Minibinder designs against tetraacyldisaccharide 4'-kinase

The site on this kinase, a protein from a hydrothermal vent metagenome, mixes hydrophobic side chains with charged groups and exposed backbone. A binder has to cover the greasy parts without stranding polar groups that would otherwise bond to water. All structures here are computed, and every verdict on binding is a prediction, not a measurement.

Target sequence: MINNGALYAGEIPSGLVPKAFINVVTNEQKPLDFFANQTCHAIAGIGHPQRFFDSLVELGVNAQNHAFADHHLFTQKDLEFEGNYPIIMTAKDCVKCKDFATQQMWYLQVDADLSDDFLTKLTNKL

Starting binder, 64 residues: SIKEKLYEQIKPIIENLEEFEFLGPKEIIERLFSKLYKFFKSKGNKKLMKYASEIKEELKEYFQ

The predicted pose of the binder on its target:
């Protein structure tokens, strides 16, 4: 679980929990440890790209990281790296790259971290 | 109203998830409301299931 910032008393804040790696072209799903000890690339064009790269390190992924500016307009050339190694990205950046997706491209599927305890407390406040 | 209170509890969750920038706003809405709906269904709370669905659709329209 990657938890980036605000904790409030007695509850885990609404963070993101990694679920799987998803191939952008085939929709094939792989477990979170699939890329551990593999040569791969990671990209992020978000406001805090190091958050994403750190998340991958926590999963055992030691990728070559490529940070782009926030709001970067991705092109096919931006993703042309040496070799046929996997390229891992956020789901948000993946949407920006769909027009030139290749089978090298995977995104980290995340979900909202909402526990039953948190949702029970939320419901009790209504 | 209870629907308004539900939205007020959900709004800061959406804002926090958006700040991570791992997901776009449409993806956040789909994943968050899937969890809320499942939780309310597991408790048999048909009223909150309805409000969650209504809020989901209103938010999806806003982000078009």
């Amino acid at each position: 679980m990657i938890n980036n910032g605000a904790l409030y008393a007695g509850e885990i804040p609404s963070g993101l929990v990694p679920k799987a790696f998803i191939n952008v072209v085939t929709n094939e799903q792989k477990p979170l440890d699939f890329f551990a000890n593999q040569t791969c690339h990671a990209i992020a064009g978000i406001g805090h790209p190091q958050r994403f790269f750190d998340s991958l390190v926590e999963l055992g992924v030691n990728a070559q990281n490529h940070a782009f500016a926030d709001h970067h307009l991705f092109t096919q050339k931006d993703l042309e790296f040496e070799g046929n190694y996997p390229i891992i990205m956020t789901a948000k950046d993946c949407v920006k790259c769909k027009d030139f997706a290749t089978q090298q491209m995977w995104y980290l599927q995340v979900d909202a971290d909402l526990s039953d305890d948190f949702l029970t407390k939320l419901t009790n406040k209504l | 109203s209870i629907k308004e209170k539900l939205y007020e509890q959900i709004k800061p969750i959406i804002e926090n998830l958006e700040e991570f920038e791992f997901l776009g706003p449409k993806e956040i809405i789909e994943r968050l409301f899937s969890k809320l709906y499942k939780f309310f269904k597991s408790k048999g709370n048909k009223k909150l299931m309805k409000y969650a669905s209504e809020i989901k659709e209103e938010l999806k329209e806003y982000f078009q």

Each design is built on the template, the best binder so far, and compared with it. Replacements always refer to the binder.

The first design combines p.Phe22Tyr, in the loop after helix 1, with p.Leu48Lys in helix 3, and ranks lower. Phe22 fills a pocket formed by target Leu16, Ile46, Arg51, Phe52, Ser55 and Val110. The binder repositions, leaving Tyr22 against target Val95, while Lys48 still meets target Leu126. A hydroxyl may be awkward to bury in that pocket, but either replacement could be responsible.

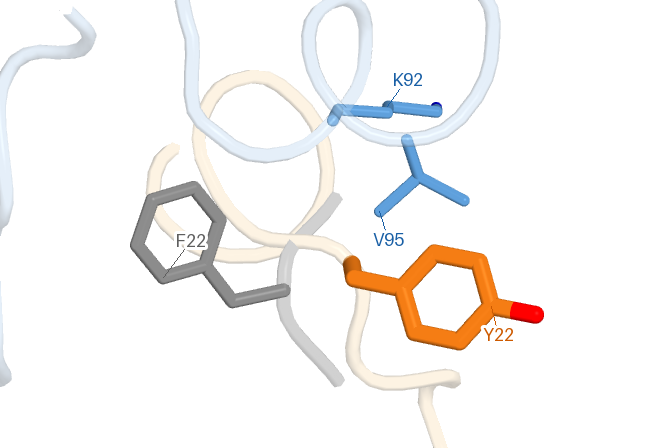
p.Phe22Tyr near target Lys92 and Val95, with the old side chain gray, the new one orange and target residues blue. In every panel, a dashed line is a polar contact in that particular model; a bond that most other predictions lack is treated as absent in the text.

With p.Glu21Ser in the loop and p.Phe39Arg in helix 2, the ranking is essentially unchanged. Serine gives up the glutamate's salt bridge to target Lys92, but also its unfavorable closeness to Asp70. Arg39 keeps the phenylalanine's contact with target Leu119 and Thr120, adding a hydrogen bond to Thr120 and a salt bridge to Asp116. Gains and losses may cancel in the altered pose.

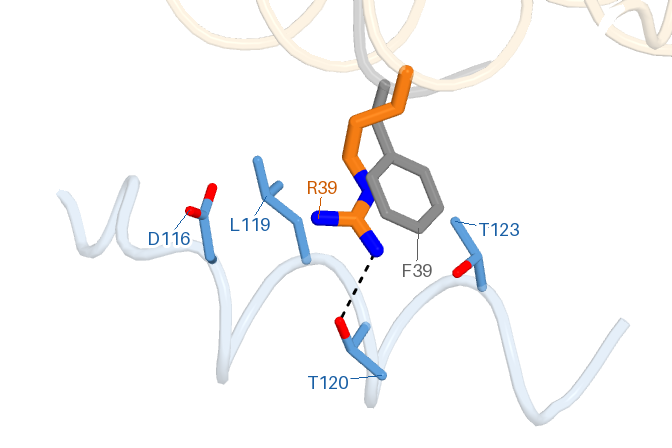
p.Phe39Arg with target Asp116, Leu119 and Thr120.

Pairing p.Phe22Met with p.Leu32Val in helix 2 performs about as well as the template in silico. Met22 lies outside the pocket, against target Ala91, Val95 and Tyr107, and the smaller Val32 still reaches target Leu114. Binder Asn16 gains contacts as the chain resettles, which may compensate.

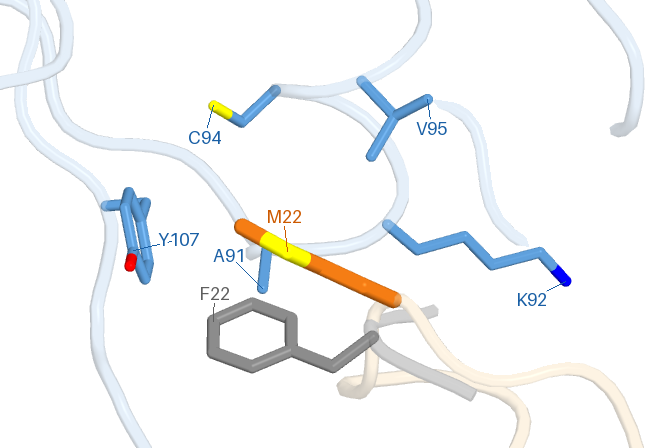
p.Phe22Met with target Ala91, Val95 and Tyr107.

Next come p.Phe22Arg and, in helix 2, p.Arg31Tyr, and the modelled interaction holds steady. Arg22 also leaves the pocket, settling on target Val95 near the like-charged Lys98. Tyr31 trades the arginine's hydrogen bond to the target Val110 backbone for one to Asp111, and reaches Leu114. Phe22 thus appears replaceable when the binder can shift.

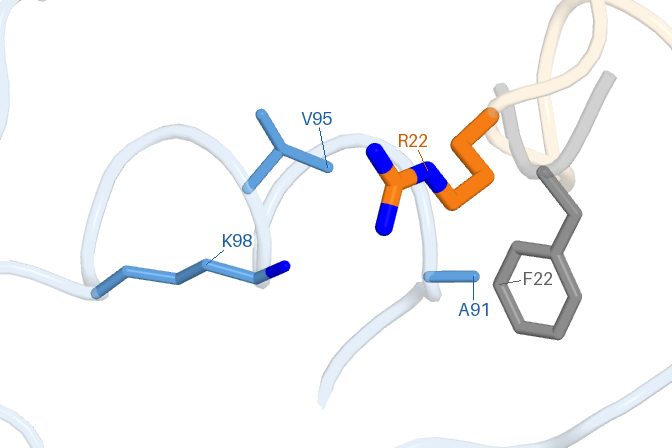
p.Phe22Arg with target Val95 and Lys98.

The design with p.Glu18Met in helix 1 and p.Lys35Arg in helix 2 outperforms the template in silico. Position 18, previously without a steady partner, now grazes target Lys92. Lys35 pairs with target Asp111, whereas Arg35 pairs with Asp116, hydrogen-bonds to the Leu114 backbone and lies along Leu119. Arginine's broad, donor-rich tip plausibly suits this arrangement, though its share of the gain is not isolated.

Both replacements enter the template. In its new pose, binder Phe20 occupies the pocket and forms backbone hydrogen bonds with target Ala91 and Lys92, while Phe22 moves out to target Val95.

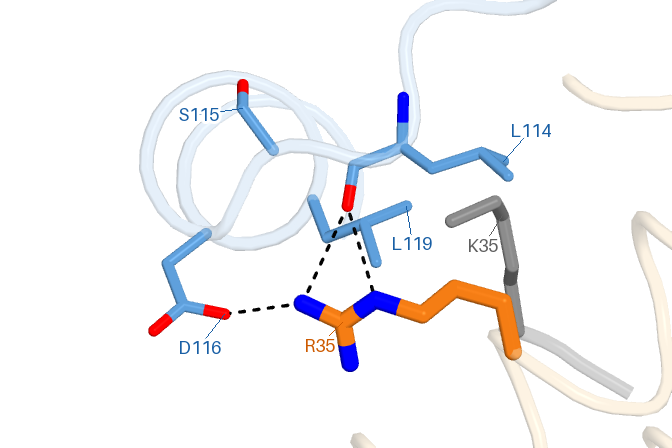
p.Lys35Arg with target Leu114, Asp116 and Leu119.

Two helix 1 replacements, p.Lys5Ile and p.Glu19Phe, make the modelled interaction much weaker. Ile5 touches target Leu126 as the lysine does. Glu19 hydrogen-bonds to the backbone of target Gly47 and His48, but Phe19 merely rests against them and loses Ile46. A ring cannot stand in for a carboxylate there, which is the likelier cause.

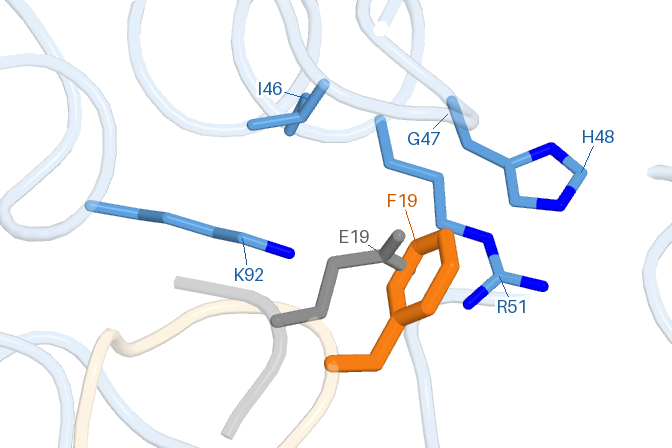
p.Glu19Phe with target Ile46, Gly47 and His48.

Also in helix 1, p.Leu6Asn with p.Asn16Lys is predicted to destabilize the complex. Binder Asn16 sits against target Pro13 and Leu16 and hydrogen-bonds to Arg51. Lysine, an unlikely partner for arginine, turns to target Ile12 instead. Polar Asn6 stays on target Leu126, but binder Ile2 and Lys5 slip off it, so both ends of the helix may suffer.

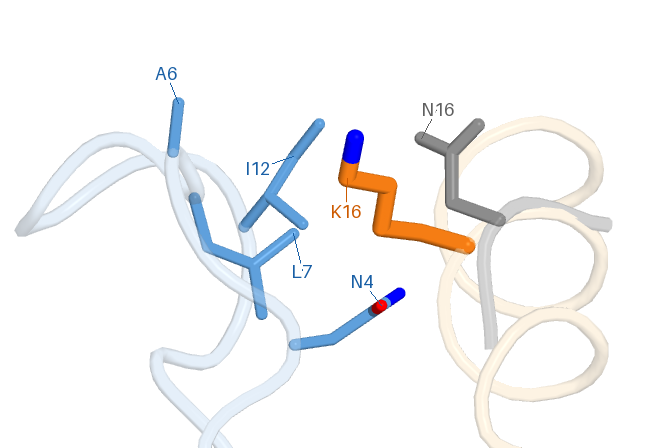
p.Asn16Lys with target Leu7 and Ile12.

The loop pair p.Glu21Asp and p.Phe22Leu ranks far lower. In this template Glu21 hydrogen-bonds to the backbone of target Val110, and the shorter aspartate only brushes that region. Leu22 retains the contact with target Val95. Hydrogen bonds from binder Asn16 to target Arg51 and from Glu19 to target His48 also vanish, suggesting that the disturbance spreads.

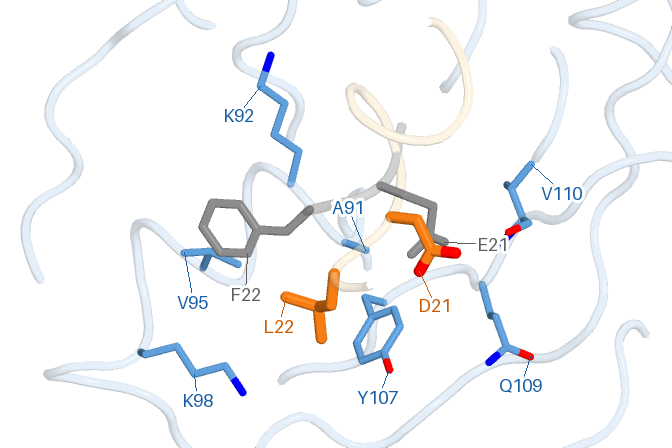
p.Glu21Asp and p.Phe22Leu with target Lys92, Val95 and Val110.

Combining p.Phe20Tyr, at the end of helix 1, with p.Leu48Met underperforms by a wide margin in silico. The binder moves, and Tyr20 keeps only target Leu16 and Arg51, losing the rest of the pocket and the backbone bonds to Ala91 and Lys92. The pocket may have no room or partner for a hydroxyl. Met48 also loosens the contact with target Leu126.

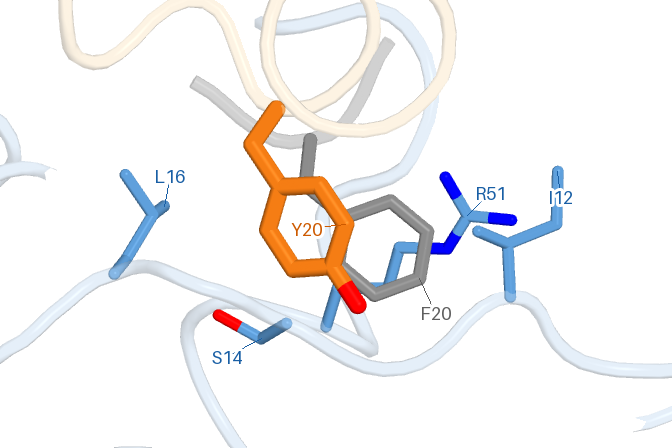
p.Phe20Tyr with target Leu16 and Arg51.

When p.Glu21Asp is joined by p.Phe40Trp in helix 2, the modelled interaction gets weaker. Trp40 turns a glancing contact with target Thr123 into a hydrogen bond. In a shifted pose, Asp21 bonds to target Gly47 and Lys92 but approaches the like-charged Asp70. Both aspartate designs lose the bond to target Val110, hinting that glutamate's reach matters.

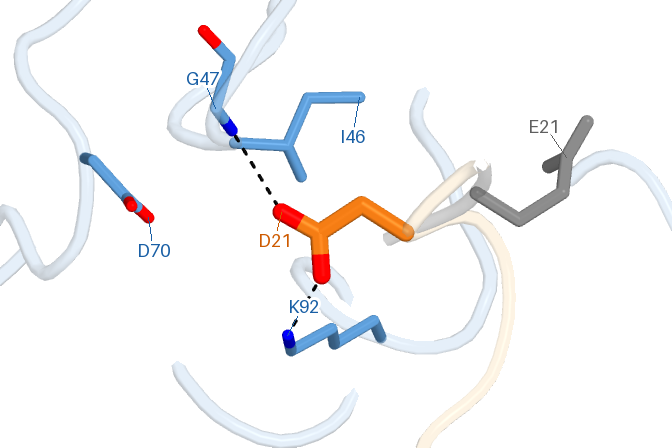
p.Glu21Asp with target Gly47, Asp70 and Lys92.

Introducing p.Asn16Leu and p.Leu32Ala is predicted to destabilize the complex severely. Leucine at position 16 covers the same target residues as asparagine but cannot hydrogen-bond to Arg51, and binder Phe20 loses touch with that arginine too. Ala32 reduces an already faint contact with target Ala112 and Leu114. As with lysine, the missing hydrogen bond is a plausible cost.

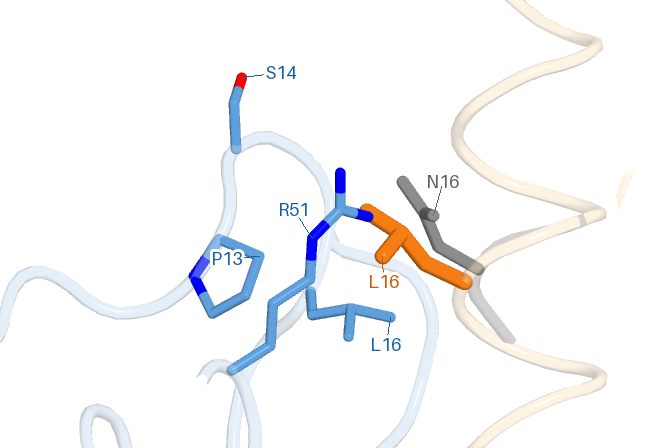
p.Asn16Leu with target Pro13, Leu16 and Arg51.

With p.Pro12Leu in helix 1 and p.Phe22Met, the modelled interaction gets stronger. Leu12 skims target Ile12, where proline has no steady contact, and restores a backbone NH that may regularize the helix. Flexible Met22 keeps target Val95 and adds Lys92. These modest changes do not show which replacement matters more, and both pass into the template.

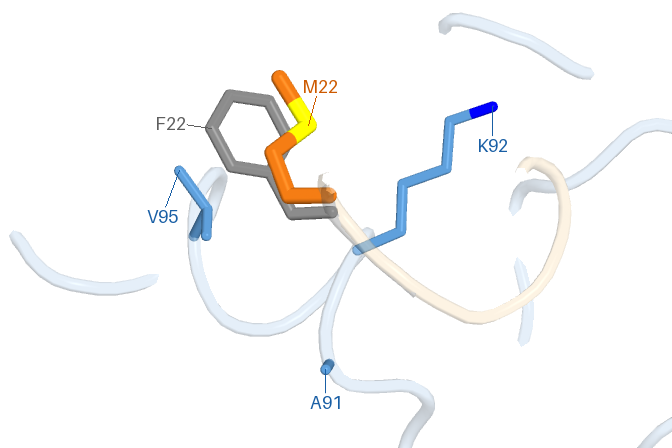
p.Phe22Met with target Ala91, Lys92 and Val95.

The helix 1 pair p.Leu6Ile and p.Ile10Met ranks lower. Position 6 switches from target Leu126 to Leu122, while Met10, like the isoleucine, only skims Leu122. Branching close to the backbone may make Ile6 fit less well, though the contacts offer little explanation.

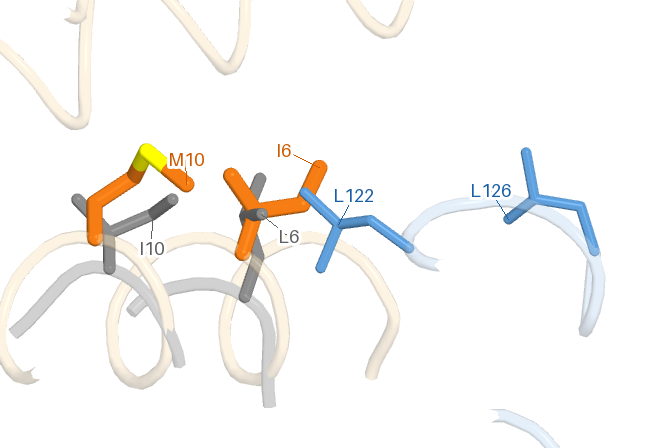
p.Leu6Ile and p.Ile10Met with target Leu122 and Leu126.

Together, p.Ile2Tyr near the start of helix 1 and p.Phe20Ile underperform in silico. Tyr2 stays on target Leu126 and adds a hydrogen bond to the Thr123 backbone. Ile20 preserves the backbone bonds and touches target Thr90 and Val110, but no longer reaches Leu16, Ile46, Arg51 or Phe52. It probably underfills the pocket.

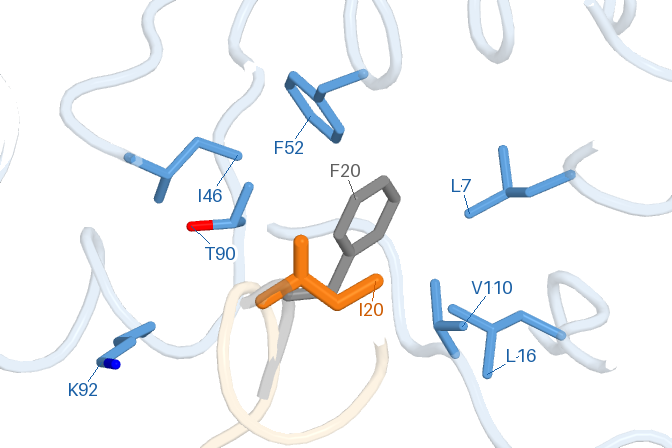
p.Phe20Ile with target Leu16, Ile46, Phe52, Thr90 and Val110.

For p.Leu17Ile in helix 1 plus p.Phe39Met, the predicted interaction is much weaker. Ile17 keeps target Leu16 but exchanges Val110 and Asp111 for Ala112. Met39 keeps target Asp116 and Leu119 but loses Thr120, which both phenylalanine and arginine reach. Both replacements are hydrophobic, so shape may be the issue.

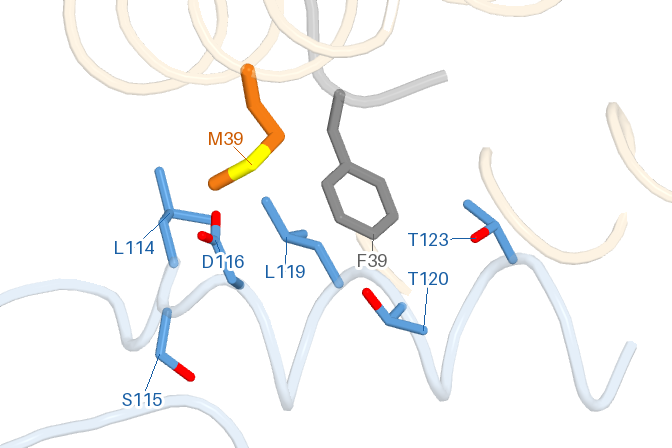
p.Phe39Met with target Asp116, Leu119 and Thr120.

A design carrying p.Lys5Asn and p.Leu32Phe ranks far below the template. Asn5 still meets target Leu126, and Phe32 sits more firmly on target Leu114. Elsewhere, binder Leu17 and Glu21 lose their hold on target Val110, and Met22 leaves target Lys92. The larger ring may nudge the binder out of place, or asparagine may weaken helix 1, but the direct contacts do not explain the drop.

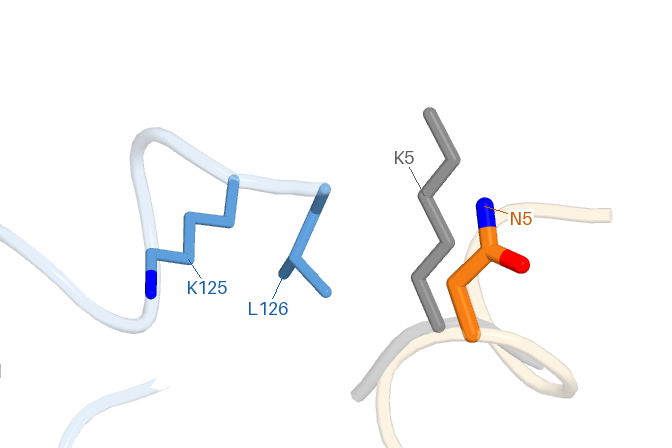
p.Lys5Asn with target Lys125 and Leu126.

The best design overall carries p.Pro12Leu, p.Glu18Met, p.Phe22Met and p.Lys35Arg. It ranks far higher than the starting binder, and its interface is predicted with confidence.

Final sequence: SIKEKLYEQIKLIIENLMEFEMLGPKEIIERLFSRLYKFFKSKGNKKLMKYASEIKEELKEYFQ

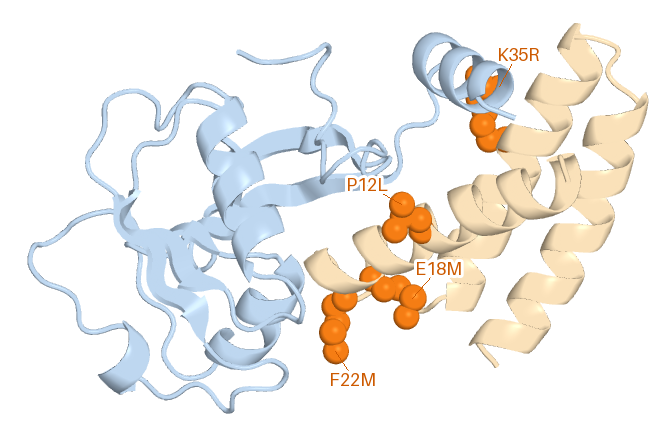
The final complex, with the target pale blue, the binder pale orange and side chains that differ from the start as orange spheres.

Because replacements come in pairs, preferences at single positions remain inferences. The predictions favor phenylalanine at binder position 20, filling the pocket of target Leu16, Ile46, Arg51, Phe52 and Val110, with its backbone bonded to Ala91 and Lys92. Around it they favor hydrogen-bond acceptors of suitable length: Asn16 for target Arg51, Glu19 for target Gly47 and His48, and Glu21 for the target Val110 backbone. Binder Leu17 adds hydrophobic cover, and Met22 lies outside the pocket on target Val95.

Along helix 2, the models favor Arg31 and Arg35 opposite target Asp111 and Asp116, with a large side chain such as Phe39 spanning target Leu119 and Thr120. Binder Ile2, Lys5, Leu6 and Leu48 enclose target Leu126. The predictions argue against tyrosine or isoleucine at position 20, aspartate at 21, side chains at 16 or 19 that cannot accept a hydrogen bond, and, more tentatively, large size changes at 32.